The surface this binder covers, on a HutD-family protein from Aeromonadaceae, is a stretch of loops and neighbouring strands. It presents aromatic rings and prolines, with arginines and other polar side chains scattered among them. Every structure and outcome described here was computed, and none was measured.

Target sequence: MATRLGPSNFIYMPWKNGGGVTRELYRLPGEPGTDFGLRVSMARVGQSGPFSFFPGIDRILMLVDGAGFELDMNGSKQTLDTPFVPMAFSGEEAVRCRLLNGECLDFNVMSDRRWGRAGVQVHELAPGQIYRCNSVTPRLLYRHSTGQSAEPELWVLAPGDSLDLAADEQGSILVDITLYPLNGA

Starting binder, a 71-residue minibinder: MRQRLRILGFRTPDGERRYRAEVQDLDDPEEIYYVSQAAAGDGEPPPDVTEEQLERILAAFPDAETVEEEE

This is the structural model for those sequences.
Amino acid sequence: MATRLGPSNFIYMPWKNGGGVTRELYRLPGEPGTDFGLRVSMARVGQSGPFSFFPGIDRILMLVDGAGFELDMNGSKQTLDTPFVPMAFSGEEAVRCRLLNGECLDFNVMSDRRWGRAGVQVHELAPGQIYRCNSVTPRLLYRHSTGQSAEPELWVLAPGDSLDLAADEQGSILVDITLYPLNGA
Amino acid sequence: MRQRLRILGFRTPDGERRYRAEVQDLDDPEEIYYVSQAAAGDGEPPPDVTEEQLERILAAFPDAETVEEEE
Repeated sequence: MATRLGPSNFIYMPWKNGGGVTRELYRLPGEPGTDFGLRVSMARVGQSGPFSFFPGIDRILMLVDGAGFELDMNGSKQTLDTPFVPMAFSGEEAVRCRLLNGECLDFNVMSDRRWGRAGVQVHELAPGQIYRCNSVTPRLLYRHSTGQSAEPELWVLAPGDSLDLAADEQGSILVDITLYPLNGA
Repeated sequence: MRQRLRILGFRTPDGERRYRAEVQDLDDPEEIYYVSQAAAGDGEPPPDVTEEQLERILAAFPDAETVEEEE
């Protein structure tokens, strides 16, 4: 049975330095000695600066809101200025972030390589469109509302679960996260 | 880039060893990068790491100049 999570289920973590807030949408445990196996979060980034290194972690990042970022990755510059376009990189990559104009909201999928991997696809759903998922693998489906009327939600699907998910009246963005745990989950 | 990995070790009140790690880009010394295995947002100073997490950090920077200090 697919499990629905809404804003009241998410964990809000103000930063110790006061520079932003992280919203953790979902977390799975990893191998002993690691902090997580998989983590899905959103964060407001209010200042340009270097990203942290996360050795052993694979990352998928995308812009949710704001003018965007320029990311300098070991001298190679990439611009993330279109919402919901995934960019994958390793946590060992040296990344410096420059905000293009004002603060941004980003979406992060982090996976520990000892736990497994994740993949991200984004679907743009027309008003009233039904997305049908019959999951063979573990999945997370994040519905982001593009209008004012619906709250965001995250659906957790175990293997064998199915879900029909309707877009709201203004359409929706669906972030479809496929999980590939190493230990057969 | 040329890197210096700065490790600060300390003990918690219950005697466990913990660490903070930073990487300094020696070609741009104003740029300091935090390093952690613990969950943190981008731009958030990450929490301290355990010795096991530090071993993974050290393995990721094999060519860095390493400076270890004790609080």

Each variant was made from the best design so far, the incumbent, and compared with it. All replacements were in the binder.

## Variant 1: Asp28Glu and Glu44Asp

Of the starting design and the Asp28Glu, Glu44Asp variant, the better predicted binder was the variant. The starting design had no reliable modelled position on the target. Now the binder's Asp44, in a loop, lay against the target's Trp15 and hydrogen-bonded to the backbone of its Lys16, while Glu28, in another loop, made no lasting contact. The shorter acid may have suited that backbone, though the two replacements cannot be separated. Both were carried forward.

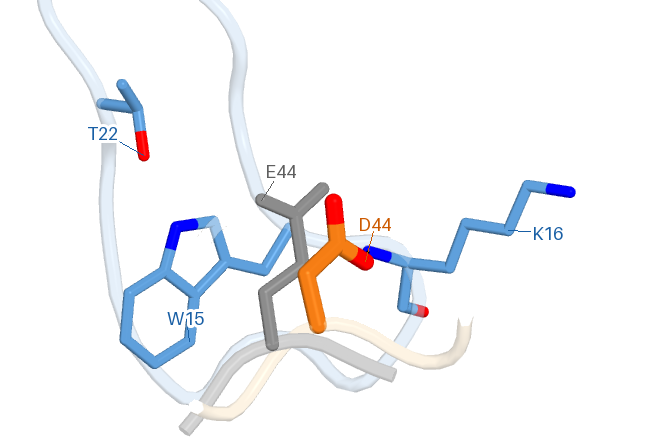
Glu44Asp beside the target's Trp15, Lys16 and Thr22, with the old side chain gray, the new one orange and target residues blue. In every panel, a dashed line is a polar contact in that particular model; the text follows the consensus of the predictions, so the two can differ.

## Variant 2: Gly9Ser and Tyr33Phe

Computationally, the binder carrying Gly9Ser and Tyr33Phe compared favorably with the incumbent. Position 9, in the first strand, stayed out of the interface. In the third strand, Phe33 kept the tyrosine's contacts with the target's Pro50, Phe53 and Ala94 and added Arg96. Removing the hydroxyl plausibly suited this largely nonpolar spot, although serine could also have steadied the strand. A hydrogen bond to the target's Ser52 also passed from the backbone of binder Asp42 to that of Gly43. This variant became the incumbent.

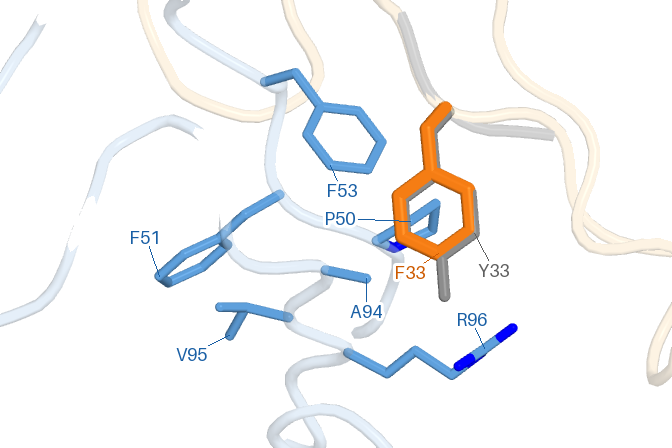
Tyr33Phe among the target's Pro50, Phe53, Ala94 and Arg96.

## Variant 3: Glu31Lys and Asp42Glu

For Glu31Lys with Asp42Glu, the computed call was far worse. The binder could no longer be placed reliably. Its Glu31, in the third strand, had formed a salt bridge with the target's Arg96, which lysine would repel. Its loop residue Asp42 had touched the target's Phe51, hydrogen-bonded to the Ser52 backbone and paired with Arg59, an arrangement a longer acid might overshoot. Either replacement could have been responsible.

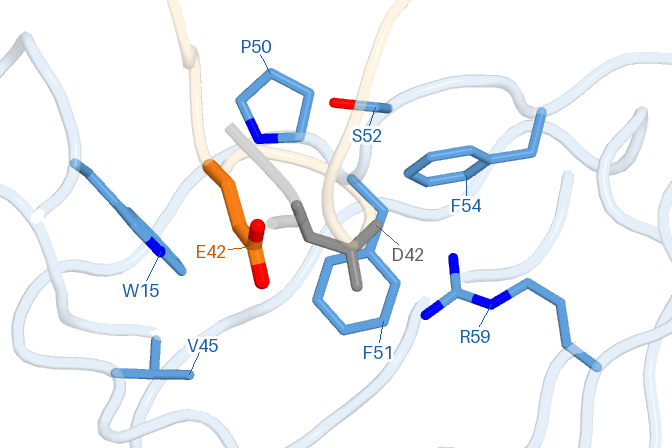
Asp42Glu near the target's Phe51, Ser52 and Arg59, with the variant laid onto the earlier design's pose.

## Variant 4: Val23Ile and Glu52Arg

With Val23Ile and Glu52Arg engineered in, the target was predicted to find the binder an essentially unchanged partner. Isoleucine, in the second strand, met the target's Phe53 just as valine had. Glu52, in the binder's helix, had only grazed the target's Pro32 and Gly33, and arginine found no steady partner. Neither replacement was kept.

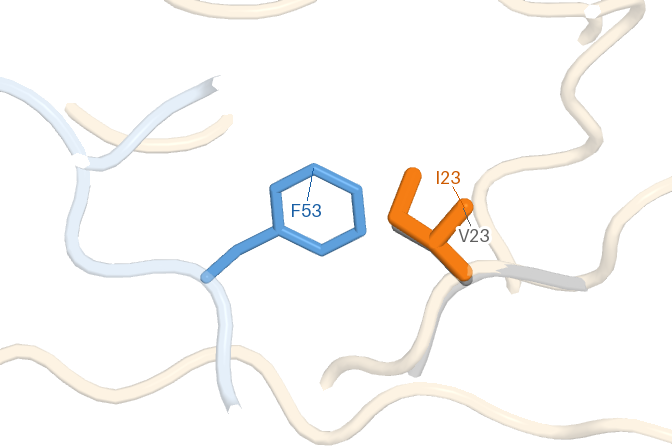
Val23Ile next to the target's Phe53.

## Variant 5: Phe33Leu and Gln53Phe

Phe33Leu with Gln53Phe brought a steep decline in predicted affinity. No dependable pose remained. Leucine removed the ring that had sat among the target's Pro50, Phe53, Ala94 and Arg96, while the helix gained a bulky group where Gln53 had merely brushed the target's Gly33. The lost ring seemed the likelier cause, but this pair alone could not show it.

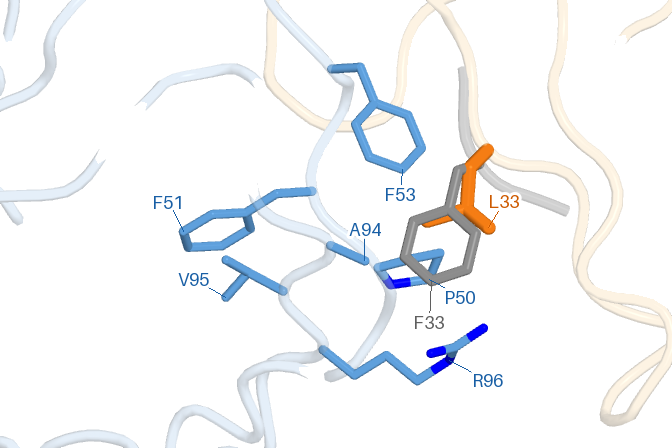
Phe33Leu amid the target's Pro50, Phe53, Ala94 and Arg96.

## Variant 6: Ala39Glu and Asp42Tyr

Given Ala39Glu and Asp42Tyr, the variant was expected to fall short of the incumbent. In the binder's loop, Glu39 gained a salt bridge with the target's Arg39 and a hydrogen bond to Ser41, but lost alanine's backbone bond to Asp35. Tyr42 spread across the target's Trp15 and Gln47 through Pro50, giving up the aspartate's links to Ser52 and Arg59. Binder Gly43 lost its backbone hydrogen bonds too. The new contacts apparently did not repay the loss of the old polar network.

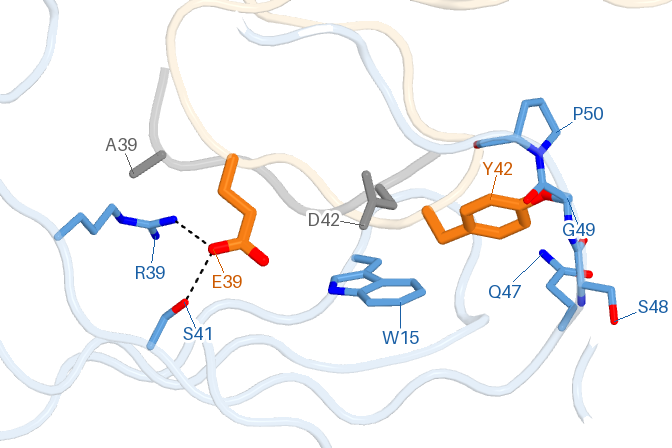
Asp42Tyr and Ala39Glu near the target's Trp15, Arg39, Ser41 and Pro50, with the old binder laid onto the new pose.

## Variant 7: Ala39Val and Arg56Gln

Between the incumbent and the Ala39Val, Arg56Gln variant, the better predicted binder was the incumbent, by far. The variant's placement was uncertain. Branched valine may have crowded the spot where alanine sat against the target's Arg39 and bonded through its backbone to Asp35. In the helix, glutamine could not reproduce Arg56's salt bridge with the target's Asp112.

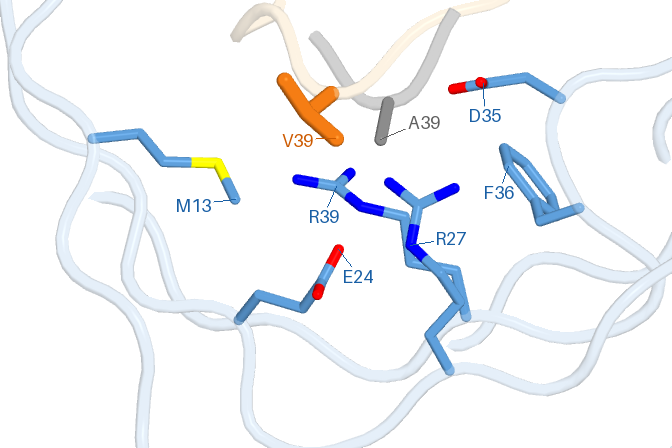
Ala39Val near the target's Asp35, Phe36 and Arg39.

## Variant 8: Asp42Asn and Gly43Arg

In the calculations, the binder carrying Asp42Asn and Gly43Arg bound much less favorably than the incumbent. It had no trustworthy pose. Asparagine removed the charge that had paired with the target's Arg59. Gly43 had offered backbone hydrogen bonds to the target's Asn17 and Ser52, perhaps using a loop shape difficult for larger residues.

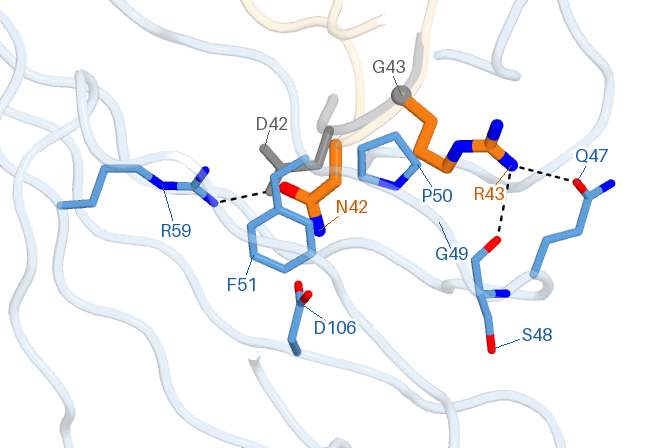
Asp42Asn and Gly43Arg near the target's Pro50, Phe51 and Arg59.

## Variant 9: Tyr34Gln and Arg56Lys

The predicted verdict on Tyr34Gln with Arg56Lys was much worse. The model could not settle the binder on the target. Tyr34, in the third strand, had bonded backbone to backbone with the target's Phe53, and Arg56 had touched the target's Thr34 and paired with Asp112. Glutamine retains the backbone and lisine-like amines retain the charge, so these contacts did not readily explain the result.

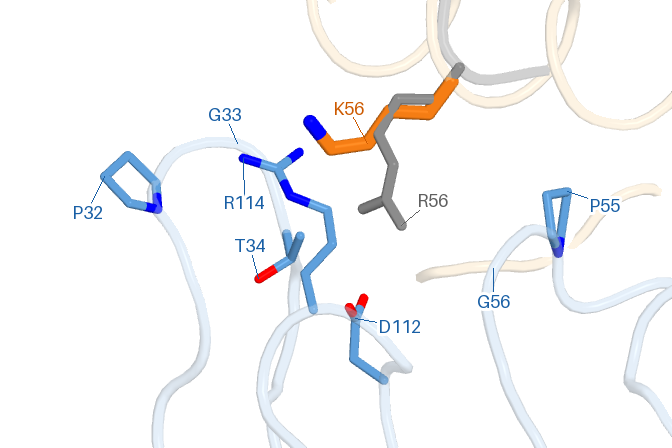
Arg56Lys near the target's Thr34, Asp112 and Arg114.

## Variant 10: Phe33Leu

With Phe33Leu alone, the target was expected to find the binder a far looser partner. A reliable pose was again absent, so this replacement was enough to account for variant 5. Leucine is hydrophobic, but probably lacked the reach and flat face needed to span the target's Pro50, Phe53, Ala94 and Arg96.

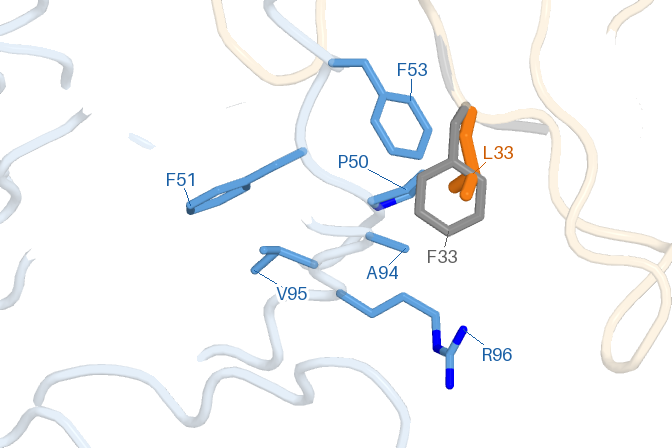
Phe33Leu with the target's Pro50, Phe53, Ala94 and Arg96.

## Variant 11: Gln3Asp

Gln3Asp produced a decline in predicted affinity. Glutamine, in the first strand, had lightly touched the target's Phe53, and aspartate did not. Elsewhere, binder Ala39 let go of the target's Asp35 and Arg39, while Ala40 picked up Met13, Thr22 and Arg39. The cost may have come from this loop rearrangement, though its link to position 3 was unclear.

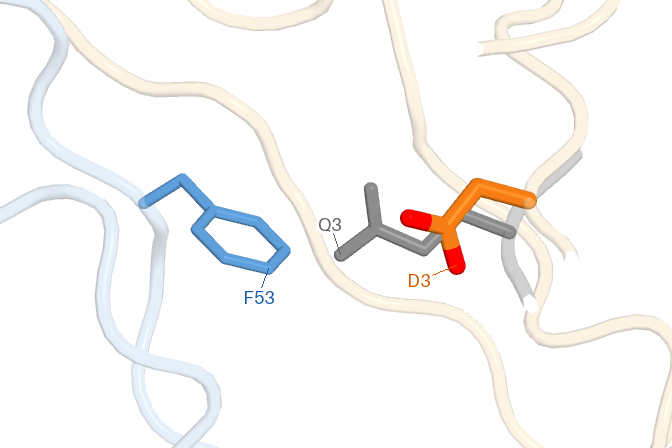
Gln3Asp beside the target's Phe53.

## Variant 12: Asp44Glu and Phe61Tyr

Given Asp44Glu and Phe61Tyr, the variant was predicted to fall far short of the incumbent. Its position on the target became unreliable. Restoring glutamate echoed the starting design, supporting the idea that the shorter acid fitted better against the target's Trp15 and Lys16. However, tyrosine also added a hydroxyl to a loop residue resting on the target's Phe53, so the blame was not isolated.

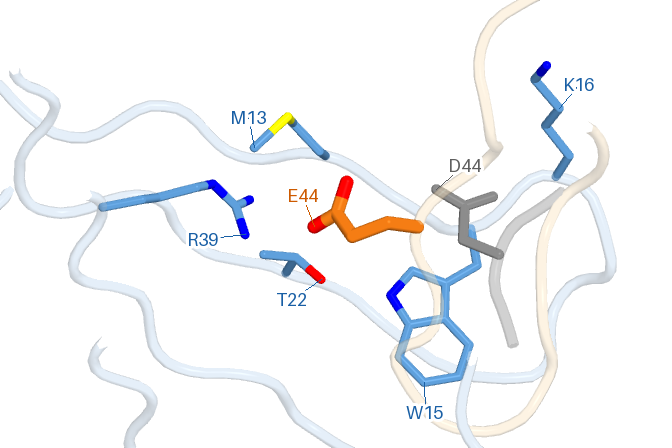
Asp44Glu near the target's Trp15 and Lys16, with the variant laid onto the earlier design's pose.

## Variant 13: Glu28Lys

Of the incumbent and the Glu28Lys variant, neither was the better predicted binder. In the incumbent, Glu28 had come to form a salt bridge with the target's Arg96, and lysine put a like charge there instead. The bridge seemed dispensable, perhaps because an exposed loop can adjust and binder Asp25 and Glu31 also served that arginine. Glutamate stayed.

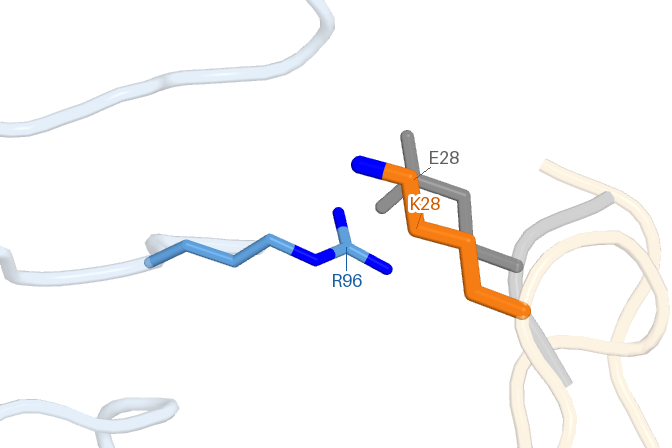
Glu28Lys near the target's Arg96.

## Variant 14: Gln37Leu

Computationally, the binder carrying Gln37Leu bound far more favorably than the incumbent. Glutamine, in a loop, had only skimmed the target's Asp35 and Pro55, whereas leucine rested on Pro55. Covering the proline's nonpolar ring with a hydrocarbon side chain probably supplied the gain. Binder Arg56 also exchanged its salt bridge with the target's Asp112 for a hydrogen bond to the Gly33 backbone. This variant became the incumbent.

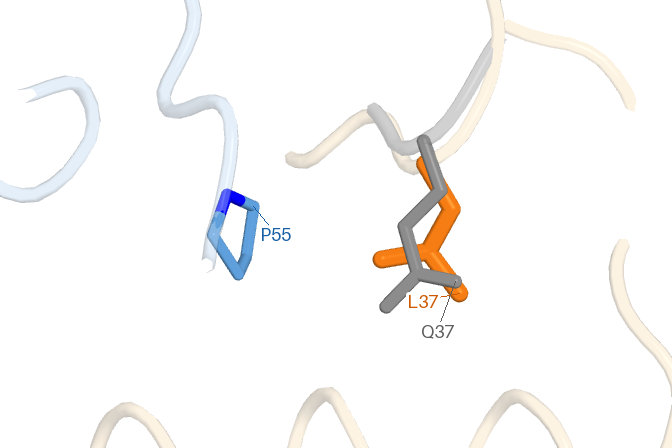
Gln37Leu beside the target's Pro55.

## Variant 15: Leu37His

For Leu37His, the modelled call was far worse. Histidine lost the contact with the target's Pro55 and only brushed Asp35 and Phe36. Binder Ala39 also lost its backbone bond to the target's Asp35 as the loop rearranged. Like glutamine, histidine appeared too polar to settle against the proline.

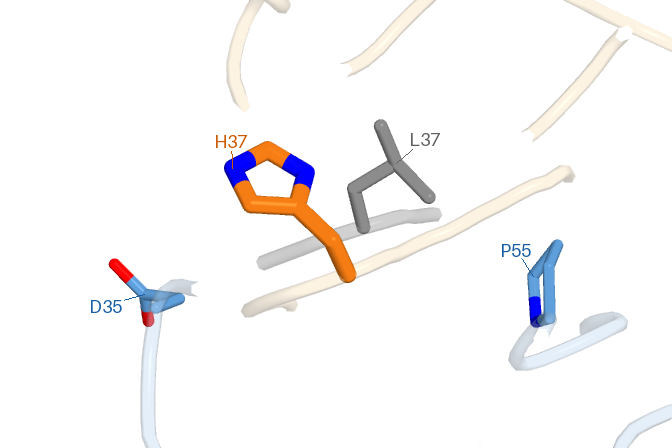
Leu37His near the target's Asp35 and Pro55.

## Variant 16: Gly43Leu and Phe61Trp

With Gly43Leu and Phe61Trp, the target was predicted to find the binder a much looser partner. The pose shifted. Leu43 just reached the target's Trp15 and lost glycine's backbone bonds to Asn17 and Ser52, while binder Asp42 lost its own bond to Ser52. Trp61 still lay on the target's Phe53. That pointed toward the missing glycine, without clearing the larger ring.

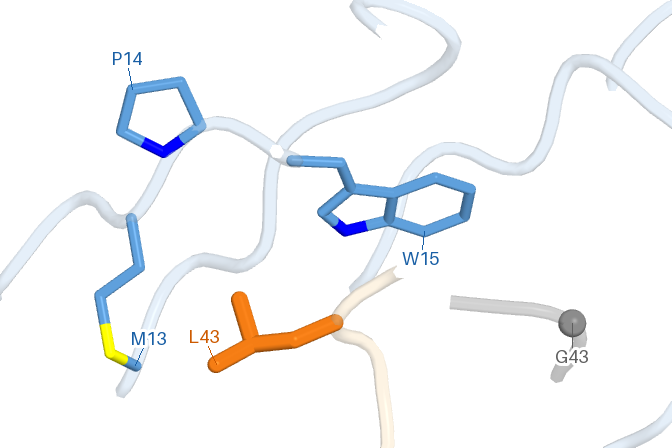
Gly43Leu near the target's Met13, Pro14 and Trp15, with the old binder laid onto the new pose.

## Variant 17: Arg56Gln and Phe61Tyr

Arg56Gln with Phe61Tyr lowered the predicted affinity. Glutamine lost arginine's hydrogen bond to the backbone of the target's Gly33, though it also removed a positive charge near the target's Arg114. Tyr61 kept the contact with the target's Phe53. The lost bond or the added hydroxyl could have carried the cost.

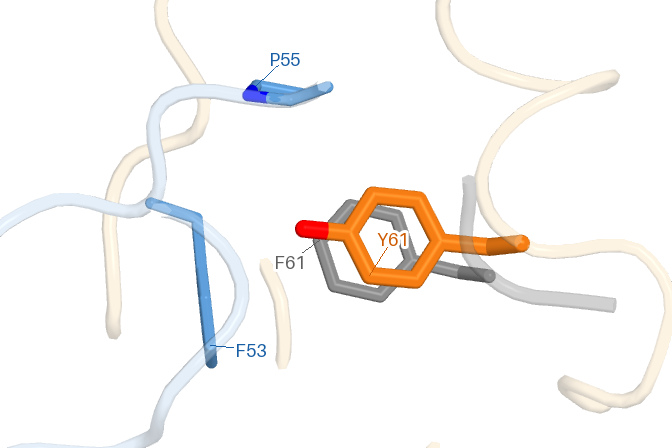
Phe61Tyr near the target's Phe53 and Pro55.

## Variant 18: Gln3Glu and Phe33Trp

Given Gln3Glu and Phe33Trp, the variant was expected to trail the incumbent by a wide margin. Glu3 lost the faint contact with the target's Phe53. Trp33 kept phenylalanine's partners and added the target's Val95, while binder Met1 moved from the target's Ala94 to Phe53. The contacts offered no clear explanation, though the larger ring may have fitted awkwardly, and an acid at position 3 had fared poorly before.

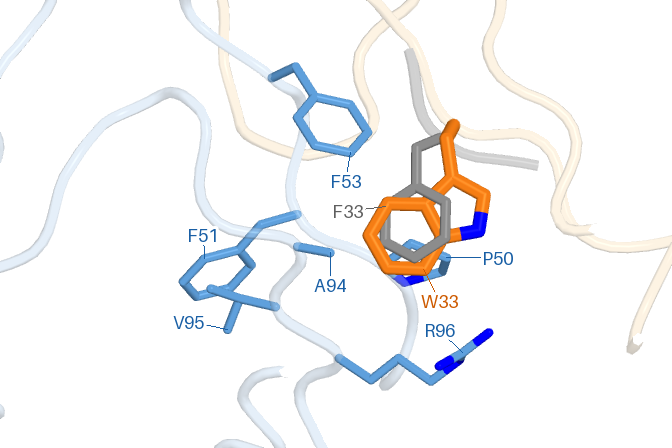
Phe33Trp among the target's Pro50, Phe53, Ala94, Val95 and Arg96.

## What the target wants

The best design was variant 14, which carried Gly9Ser, Asp28Glu, Tyr33Phe, Gln37Leu and Glu44Asp. It had a confidently modelled interface and was predicted to bind far better than the start.

Final binder: MRQRLRILSFRTPDGERRYRAEVQDLDEPEEIFYVSLAAAGDGDPPPDVTEEQLERILAAFPDAETVEEEE

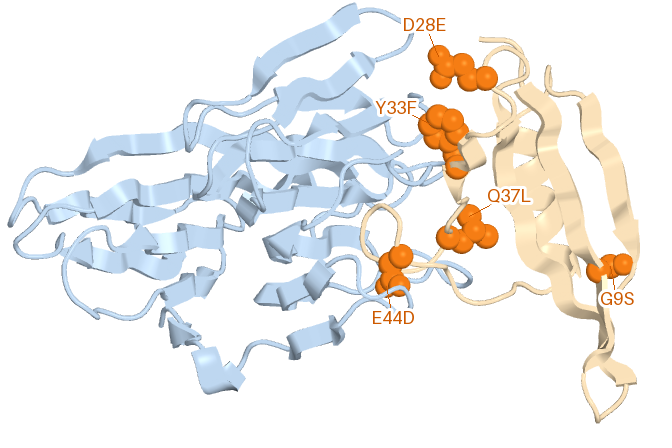
The final complex, with the target pale blue, the binder pale orange and side chains that differ from the start as orange spheres.

The predictions favored nonpolar cover for the target's Pro50, Phe53 and Pro55. The clearest preferences were phenylalanine over leucine at binder position 33, and leucine over glutamine or histidine at 37. The binder's Val23, Val35 and Phe61 also surrounded the target's Phe53, whose backbone bonded to binder Tyr34 and Ser36.

They also favored small residues in the binder's long loop: Ala39 by the target's Asp35 and Arg39, Asp42 by Arg59, Gly43 by Asn17 and Ser52, and Asp44 by Trp15 and Lys16. Keeping Glu31 opposite the target's Arg96 and Arg56 by its Gly33 looked prudent too, though all these preferences came from paired replacements. Binder positions 23, 28 and 52 tolerated the changes tried. The things to avoid, as modelled, were an acid at position 3, loss of the ring at 33, a polar side chain at 37, and extra bulk at 39 or 42 through 44.